# Side-chain replacements in a nanobody against a putative zinc ribbon domain-containing protein

The target is a putative zinc ribbon domain-containing protein from Bacilli.

Target sequence: MGKQKMVYCGSCGKPMKKTDDFGSERDGTLSDKYCELCYQNGSWTEPDIIFDDFYEKSYRGFLNSDRSRIEKFFLKKMYTKKFVRKLERWSK

Starting nanobody, numbered sequentially along the chain: EVQLVESGGGLVQPGRSLTLSCAASGFDFSNSRMGWYRQAPGKQRELVAAIMNTVTNYADSVKGRFTISRDNAKNSIYLQMNSLRPEDTALYYCAAKEFGHSKLYWGQGTQVTVSS

The predicted pose of the binder on its target:
Amino acid sequence: MGKQKMVYCGSCGKPMKKTDDFGSERDGTLSDKYCELCYQNGSWTEPDIIFDDFYEKSYRGFLNSDRSRIEKFFLKKMYTKKFVRKLERWSK
Amino acid sequence: EVQLVESGGGLVQPGRSLTLSCAASGFDFSNSRMGWYRQAPGKQRELVAAIMNTVTNYADSVKGRFTISRDNAKNSIYLQMNSLRPEDTALYYCAAKEFGHSKLYWGQGTQVTVSS
Repeated sequence: MGKQKMVYCGSCGKPMKKTDDFGSERDGTLSDKYCELCYQNGSWTEPDIIFDDFYEKSYRGFLNSDRSRIEKFFLKKMYTKKFVRKLERWSK
Repeated sequence: EVQLVESGGGLVQPGRSLTLSCAASGFDFSNSRMGWYRQAPGKQRELVAAIMNTVTNYADSVKGRFTISRDNAKNSIYLQMNSLRPEDTALYYCAAKEFGHSKLYWGQGTQVTVSS
């Protein structure tokens, strides 16, 4: 994942640019690590999900998005279980 | 085609209750963060309540009075609004963001007016 300034979700890898992209801490402040779909109120939106189920859900979401056909082609090759397992949430 | 259709708005007296509904279609509803936003005249649109799976969020101004819920079998979300106040007057929008997406989808809005 080649990023220098961009913030990517440490759970699913989604890029986070706008305020609405960030998850929230228990006190309502924005998370600096996780997106609004993965992390809310200081906790995971699906805390009991096993990795393989999360990966499939996340992969499906990225491929069903309004991204271009070219972007989806590269997502199919690069958005692997190995990649996601290295993200902060899953690497421990 | 994504569709979000709100209903249930109206004119109510302060202290009364109202239930908003939003029927959704054309996207992966169960894998989406759903929410209610509102916009009062001259103000910016603000989040009122949101739900992703079973995890809910509320604006401080509505905590304890409003409850968001979802029914995946009916592809619908609801907003139960109790103890309504005049400052709750706004156009209420249903919104959706599919997992992995950056784009919000919006409904046309339903007007809620709380007045004596």

All structures and binding changes described here are computational predictions, not experimental observations.

## F to Y at position 99

Replacing F with Y at position 99, in CDR3, is predicted to be damaging. Neither the starting nanobody nor this mutant is placed reliably on the target, so contacts cannot explain the cost of the added hydroxyl. The starting sequence remains the working design.

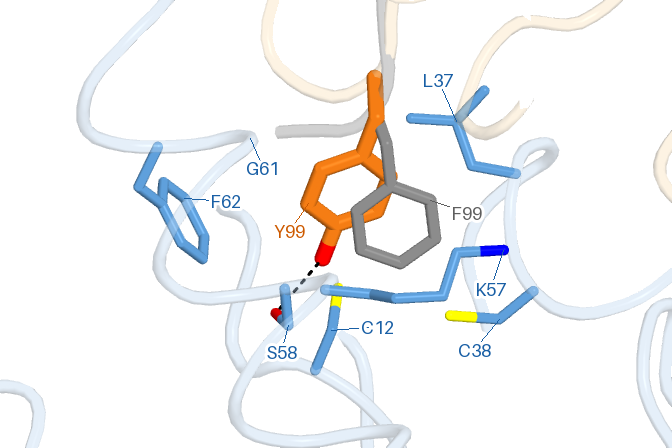
F to Y at position 99, with the old side chain gray, the new one orange and target residues, including L37, C38, K57 and S58, blue. These views use one predicted model apiece and draw its polar contacts as dashes; the text goes by what most predictions agree on, which may be fewer bonds.

## D to G at position 28

In CDR1, D to G at position 28 is also predicted to be damaging and is set aside. It removes a negative charge and frees the backbone, but without a dependable complex the cause stays unknown.

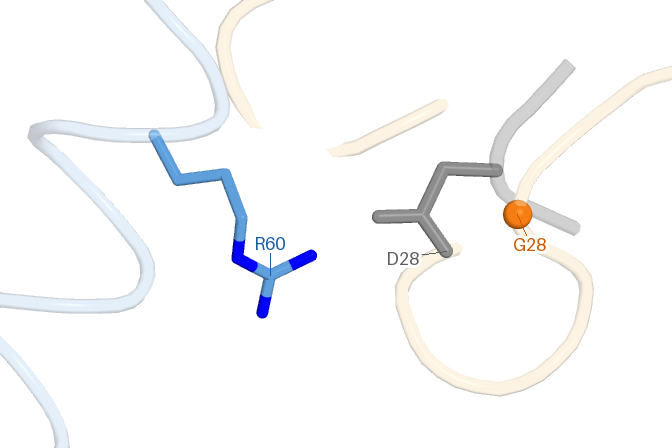
D to G at position 28, with target R60.

## N to R at position 53 and F to S at position 99

This mutant pairs N to R at position 53 (CDR2) with F to S at position 99, and the predicted effect is damaging. Its binding mode is again unresolved, and neither replacement can be blamed individually. Both are dropped.

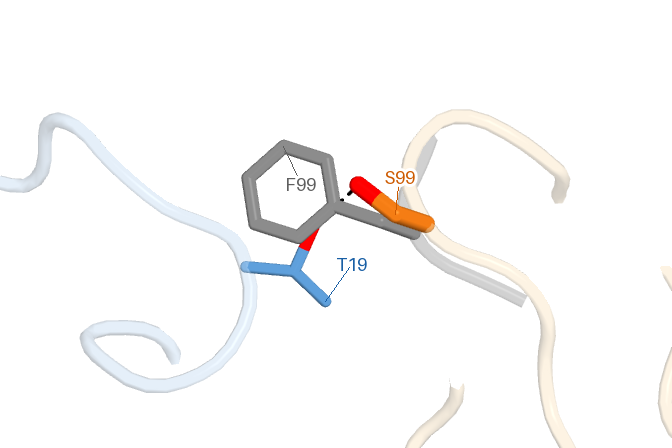
F to S at position 99 near target T19, with the old binder laid onto the new pose.

## S to E at position 102

S to E at position 102, in CDR3, is predicted to be advantageous. The nanobody now takes a defined position, in which E102 lies against target R67 and forms a salt bridge with it. A carboxylate on a longer side chain plausibly anchors CDR3 to this target loop in a way that serine cannot. The mutant becomes the working design.

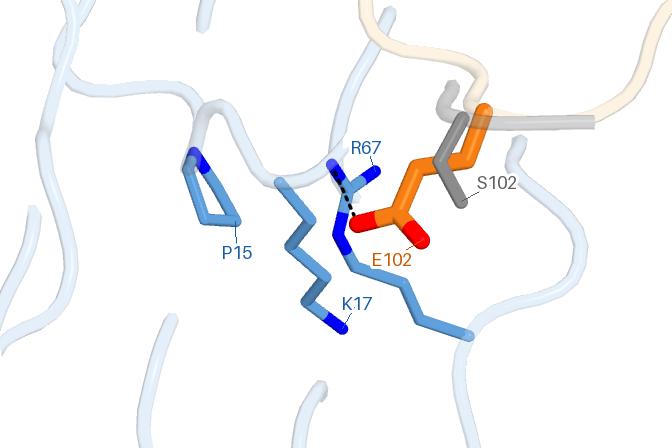
S to E at position 102, with target P15, K17 and R67.

## M to Y at position 52

For M to Y at position 52, in CDR2, the predicted effect is damaging. M52 rests against target T45 in the working design, whereas the mutant has no reliable placement. A rigid aromatic ring may fit poorly where flexible methionine can adapt, and M52 is kept.

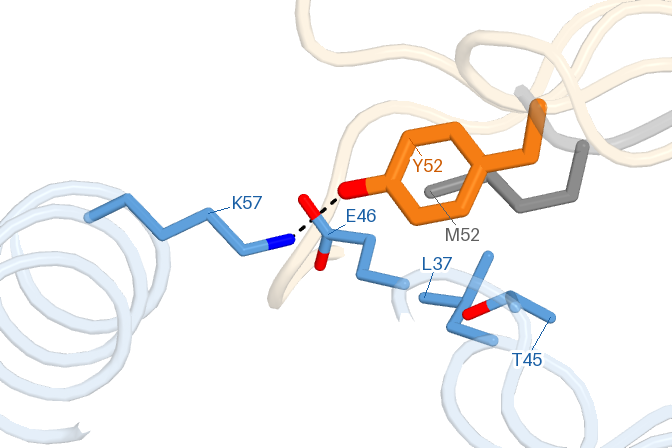
M to Y at position 52, with target L37, T45, E46 and K57.

## F to Y at position 99 and E to D at position 102

Together, F to Y at position 99 and E to D at position 102 are predicted to be advantageous. F99 contacts target C12, L37, C38, F54, K57 and S58. Y99 keeps the packing against L37, F54 and K57 and adds a hydrogen bond to target E46. The shorter D102 preserves the salt bridge to target R67 but no longer packs against it. Elsewhere, binder N31 gains a hydrogen bond to target K57, and binder V55 loses contact with target Q40.

Tyrosine alone is unfavorable in the starting sequence, so its value may depend on an acidic residue at position 102, although the contributions are not separated here. Both replacements are carried forward.

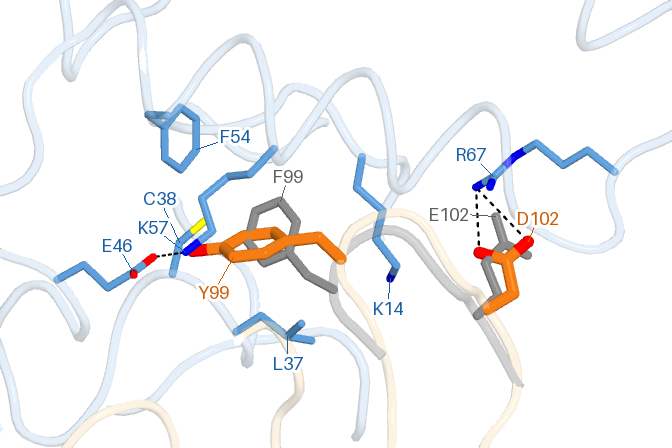
F to Y at position 99 and E to D at position 102, with target residues including L37, E46, F54, K57 and R67.

## N to D at position 53 and K to N at position 103

Combining N to D at position 53 with K to N at position 103 (CDR3) is predicted to be strongly damaging. In the working design, N53 hydrogen-bonds to the backbone of target T45 and touches target E46, while K103 forms a salt bridge with target D66. The mutant yields no trustworthy complex and is discarded. An acid beside E46, the loss of a charged partner for D66, or both could be responsible.

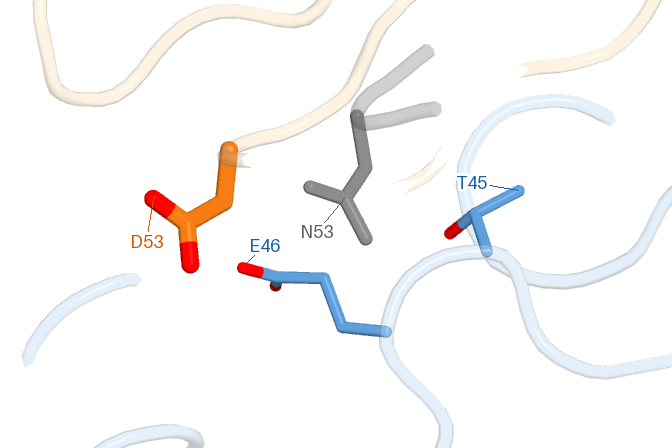
N to D at position 53, with target T45 and E46.

## N to H at position 53, D to E at position 102 and L to N at position 104

The mutant carrying N to H at position 53, D to E at position 102 and L to N at position 104 is predicted to be advantageous. H53 gives up the hydrogen bond to the target T45 backbone for one to target E46, and lies against both residues. E102 regains packing on target R67 and forms salt bridges with both R67 and target K17, consistent with its longer reach. Position 104, in CDR3, makes no persistent target contact before or after.

Binder M52 also gains contact with target L37. Binder H101 now touches target G61 and hydrogen-bonds to target N64, in place of its earlier bond to that residue's backbone. No single replacement can be credited, and all three enter the working design.

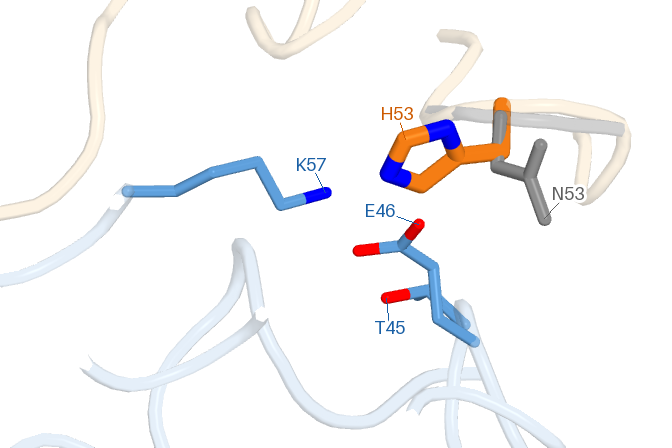
N to H at position 53, with target T45, E46 and K57.

## Y to L at position 99

A strongly damaging effect is predicted for Y to L at position 99. Y99 sits against target L37, F54, K57 and S58 and hydrogen-bonds to target E46, but with leucine the binding mode becomes uncertain. Hydrophobic character alone therefore seems insufficient, and this patch may need a broad, flat ring. Y99 stays.

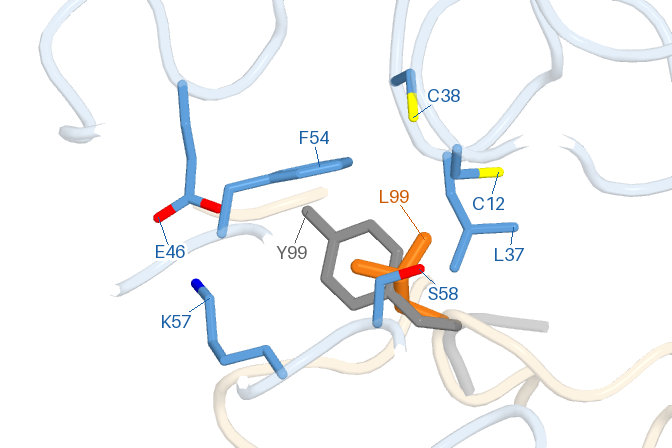
Y to L at position 99, laid onto the earlier design's pose, with target residues including L37, E46, F54 and K57.

## E to S at position 102

E to S at position 102, which restores the starting residue, is predicted to be strongly damaging. The salt bridges to target K17 and R67 disappear, and serine only grazes target D21. Neighboring binder H101 also loses its contacts with target G61 and N64, suggesting that the acidic side chain holds this stretch of CDR3 in place. The working design retains E102.

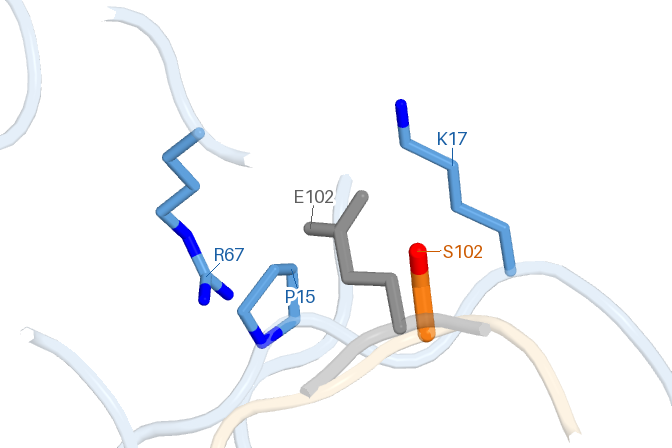
E to S at position 102, with target P15, K17 and R67.

## R to Y at position 33

The CDR1 replacement R to Y at position 33 is predicted to be severely damaging. R33 hydrogen-bonds to the backbone of target E36 and lies along target E36 and L37, whereas the mutant cannot be positioned with confidence. Tyrosine probably cannot match the flexible reach and positive charge of arginine beside the acidic E36. R33 is kept.

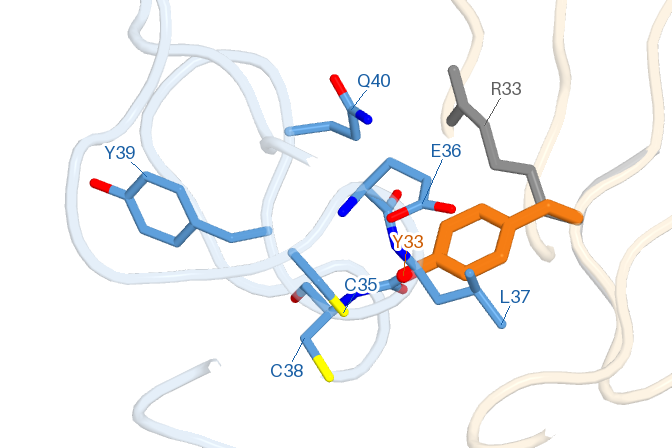
R to Y at position 33, laid onto the earlier design's pose, with target C35 through Q40.

## T to S at position 56

Removing a methyl group through T to S at position 56, in CDR2, is predicted to be advantageous. Both residues make the same hydrogen bond from their backbone to target N41. Farther away, binder E98 gains a hydrogen bond to target N64, and binder Y99 loses its bond to target E46. These contacts do not clearly explain the gain. S56 joins the working design.

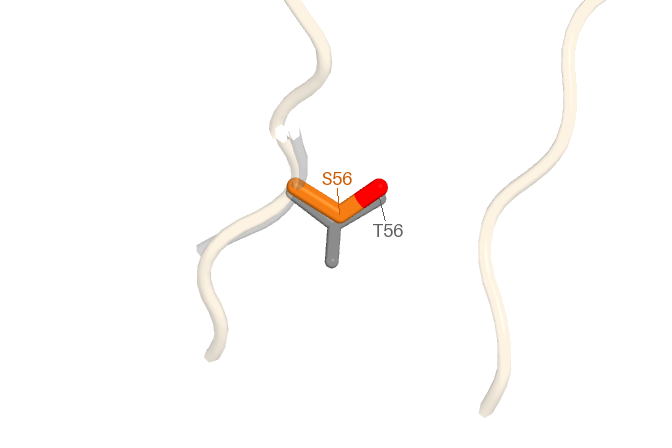
T to S at position 56, with no target residue close enough to be drawn.

## H to A at position 101 and E to D at position 102

H to A at position 101 with E to D at position 102, both in CDR3, is predicted to be strongly damaging. In the working design, H101 hydrogen-bonds to target N64 and the backbone of target G61 and packs against target N64 and S65, while E102 pairs with target K17 and R67. The mutant lacks a defined binding mode and is not retained. Because D102 reaches R67 in an earlier design, losing the histidine is a plausible cause, though the shorter acid may also contribute.

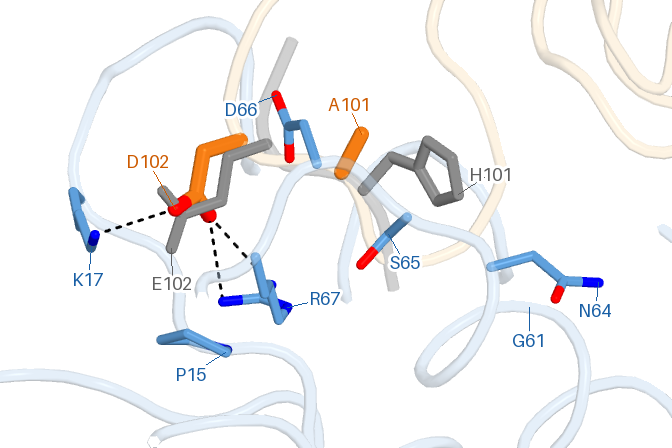
H to A at position 101 and E to D at position 102, with target residues including K17, G61, N64 and R67.

## M to F at position 52, H to S at position 101 and E to Y at position 102

When M to F at position 52, H to S at position 101 and E to Y at position 102 are combined, the result is predicted to be severely damaging. No reliable complex remains. The replacements alter the side chain touching target L37 and T45, remove the ring beside target N64, and eliminate the charge paired with target K17 and R67. Any of these could contribute, and none is adopted.

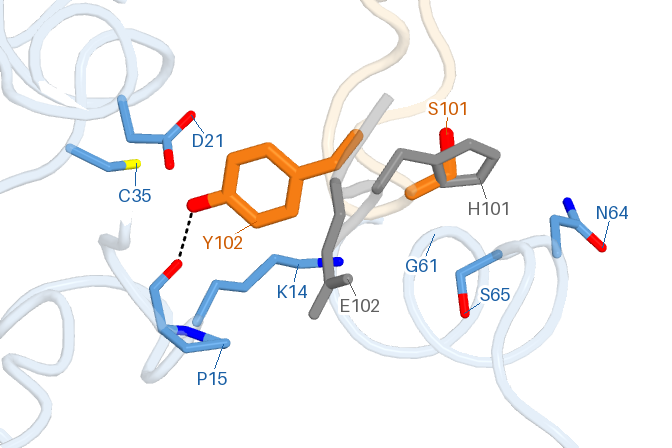
H to S at position 101 and E to Y at position 102, with target residues including D21, G61, N64 and S65.

## Y to R at position 99

Y to R at position 99 is predicted to be strongly damaging. Tyrosine packs against target L37, F54, K57 and S58, whereas the arginine mutant has no settled placement. A positive charge is probably ill suited to a partly nonpolar patch bordered by K57. The working design is unchanged.

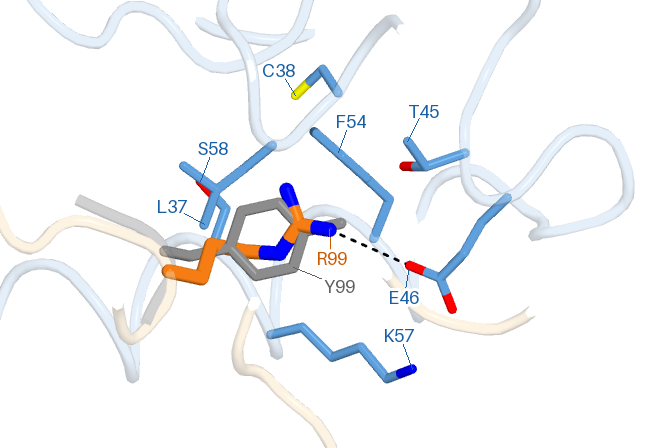
Y to R at position 99, with target residues including L37, F54, K57 and S58.

## G to R at position 100

For G to R at position 100, in CDR3, the predicted effect is strongly damaging. R100 keeps glycine's backbone hydrogen bond to target R67, adds packing against target C12, G61 and F62, and hydrogen-bonds to target S58. Binder H101 and E102 gain contacts with target D66, but this brings the negative charges of E102 and D66 close together.

Meanwhile, binder N31 stops packing against target K57, and binder H53 and S56 lose their hydrogen bonds to target E46 and N41, respectively. The bulky side chain appears to gain local contacts by displacing the other loops. G100 is retained.

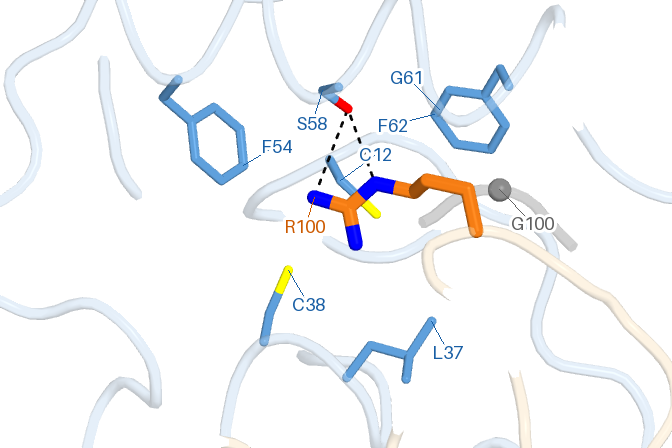
G to R at position 100, with target residues including C12, S58, G61 and F62.

## The best design and what the predictions favor

The best design carries N to H at position 53, T to S at position 56, F to Y at position 99, S to E at position 102 and L to N at position 104. It is predicted to bind far better than the starting nanobody, with a confidently modelled interface.

Final sequence: EVQLVESGGGLVQPGRSLTLSCAASGFDFSNSRMGWYRQAPGKQRELVAAIMHTVSNYADSVKGRFTISRDNAKNSIYLQMNSLRPEDTALYYCAAKEYGHEKNYWGQGTQVTVSS

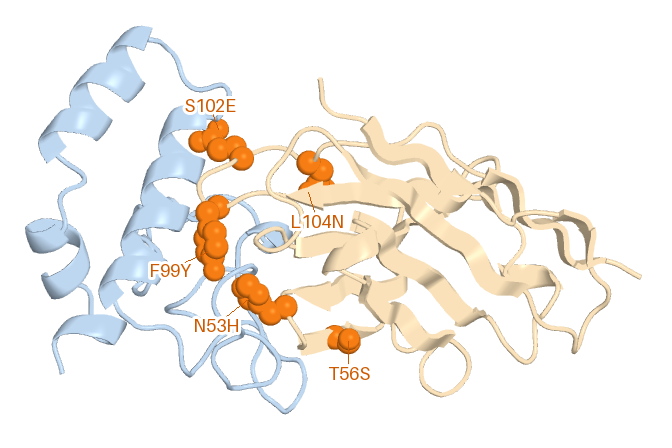
The final complex, with the target pale blue, the binder pale orange and side chains that differ from the start as orange spheres.

The predictions favor a CDR3 with an acid at position 102, where glutamate reaches target K17 and R67, and an aromatic ring at position 99 against target L37, F54, K57 and S58. Between them, they favor a compact glycine at position 100 and, on less direct evidence, a hydrogen-bonding histidine at position 101 facing target G61 and N64.

In the other loops, R33 supplies a long cationic side chain that forms a salt bridge with target E36 in the final model. Flexible M52 covers target L37 and T45, polar H53 bonds to target E46, and small S56 meets target N41 through its backbone.

The predictions disfavor serine at position 102, leucine or arginine at position 99, arginine at position 100, and tyrosine at position 33 or 52. Negative charge beside target E46 or D66 is probably also best avoided, as is bulk that adds contacts in one loop at the expense of the others.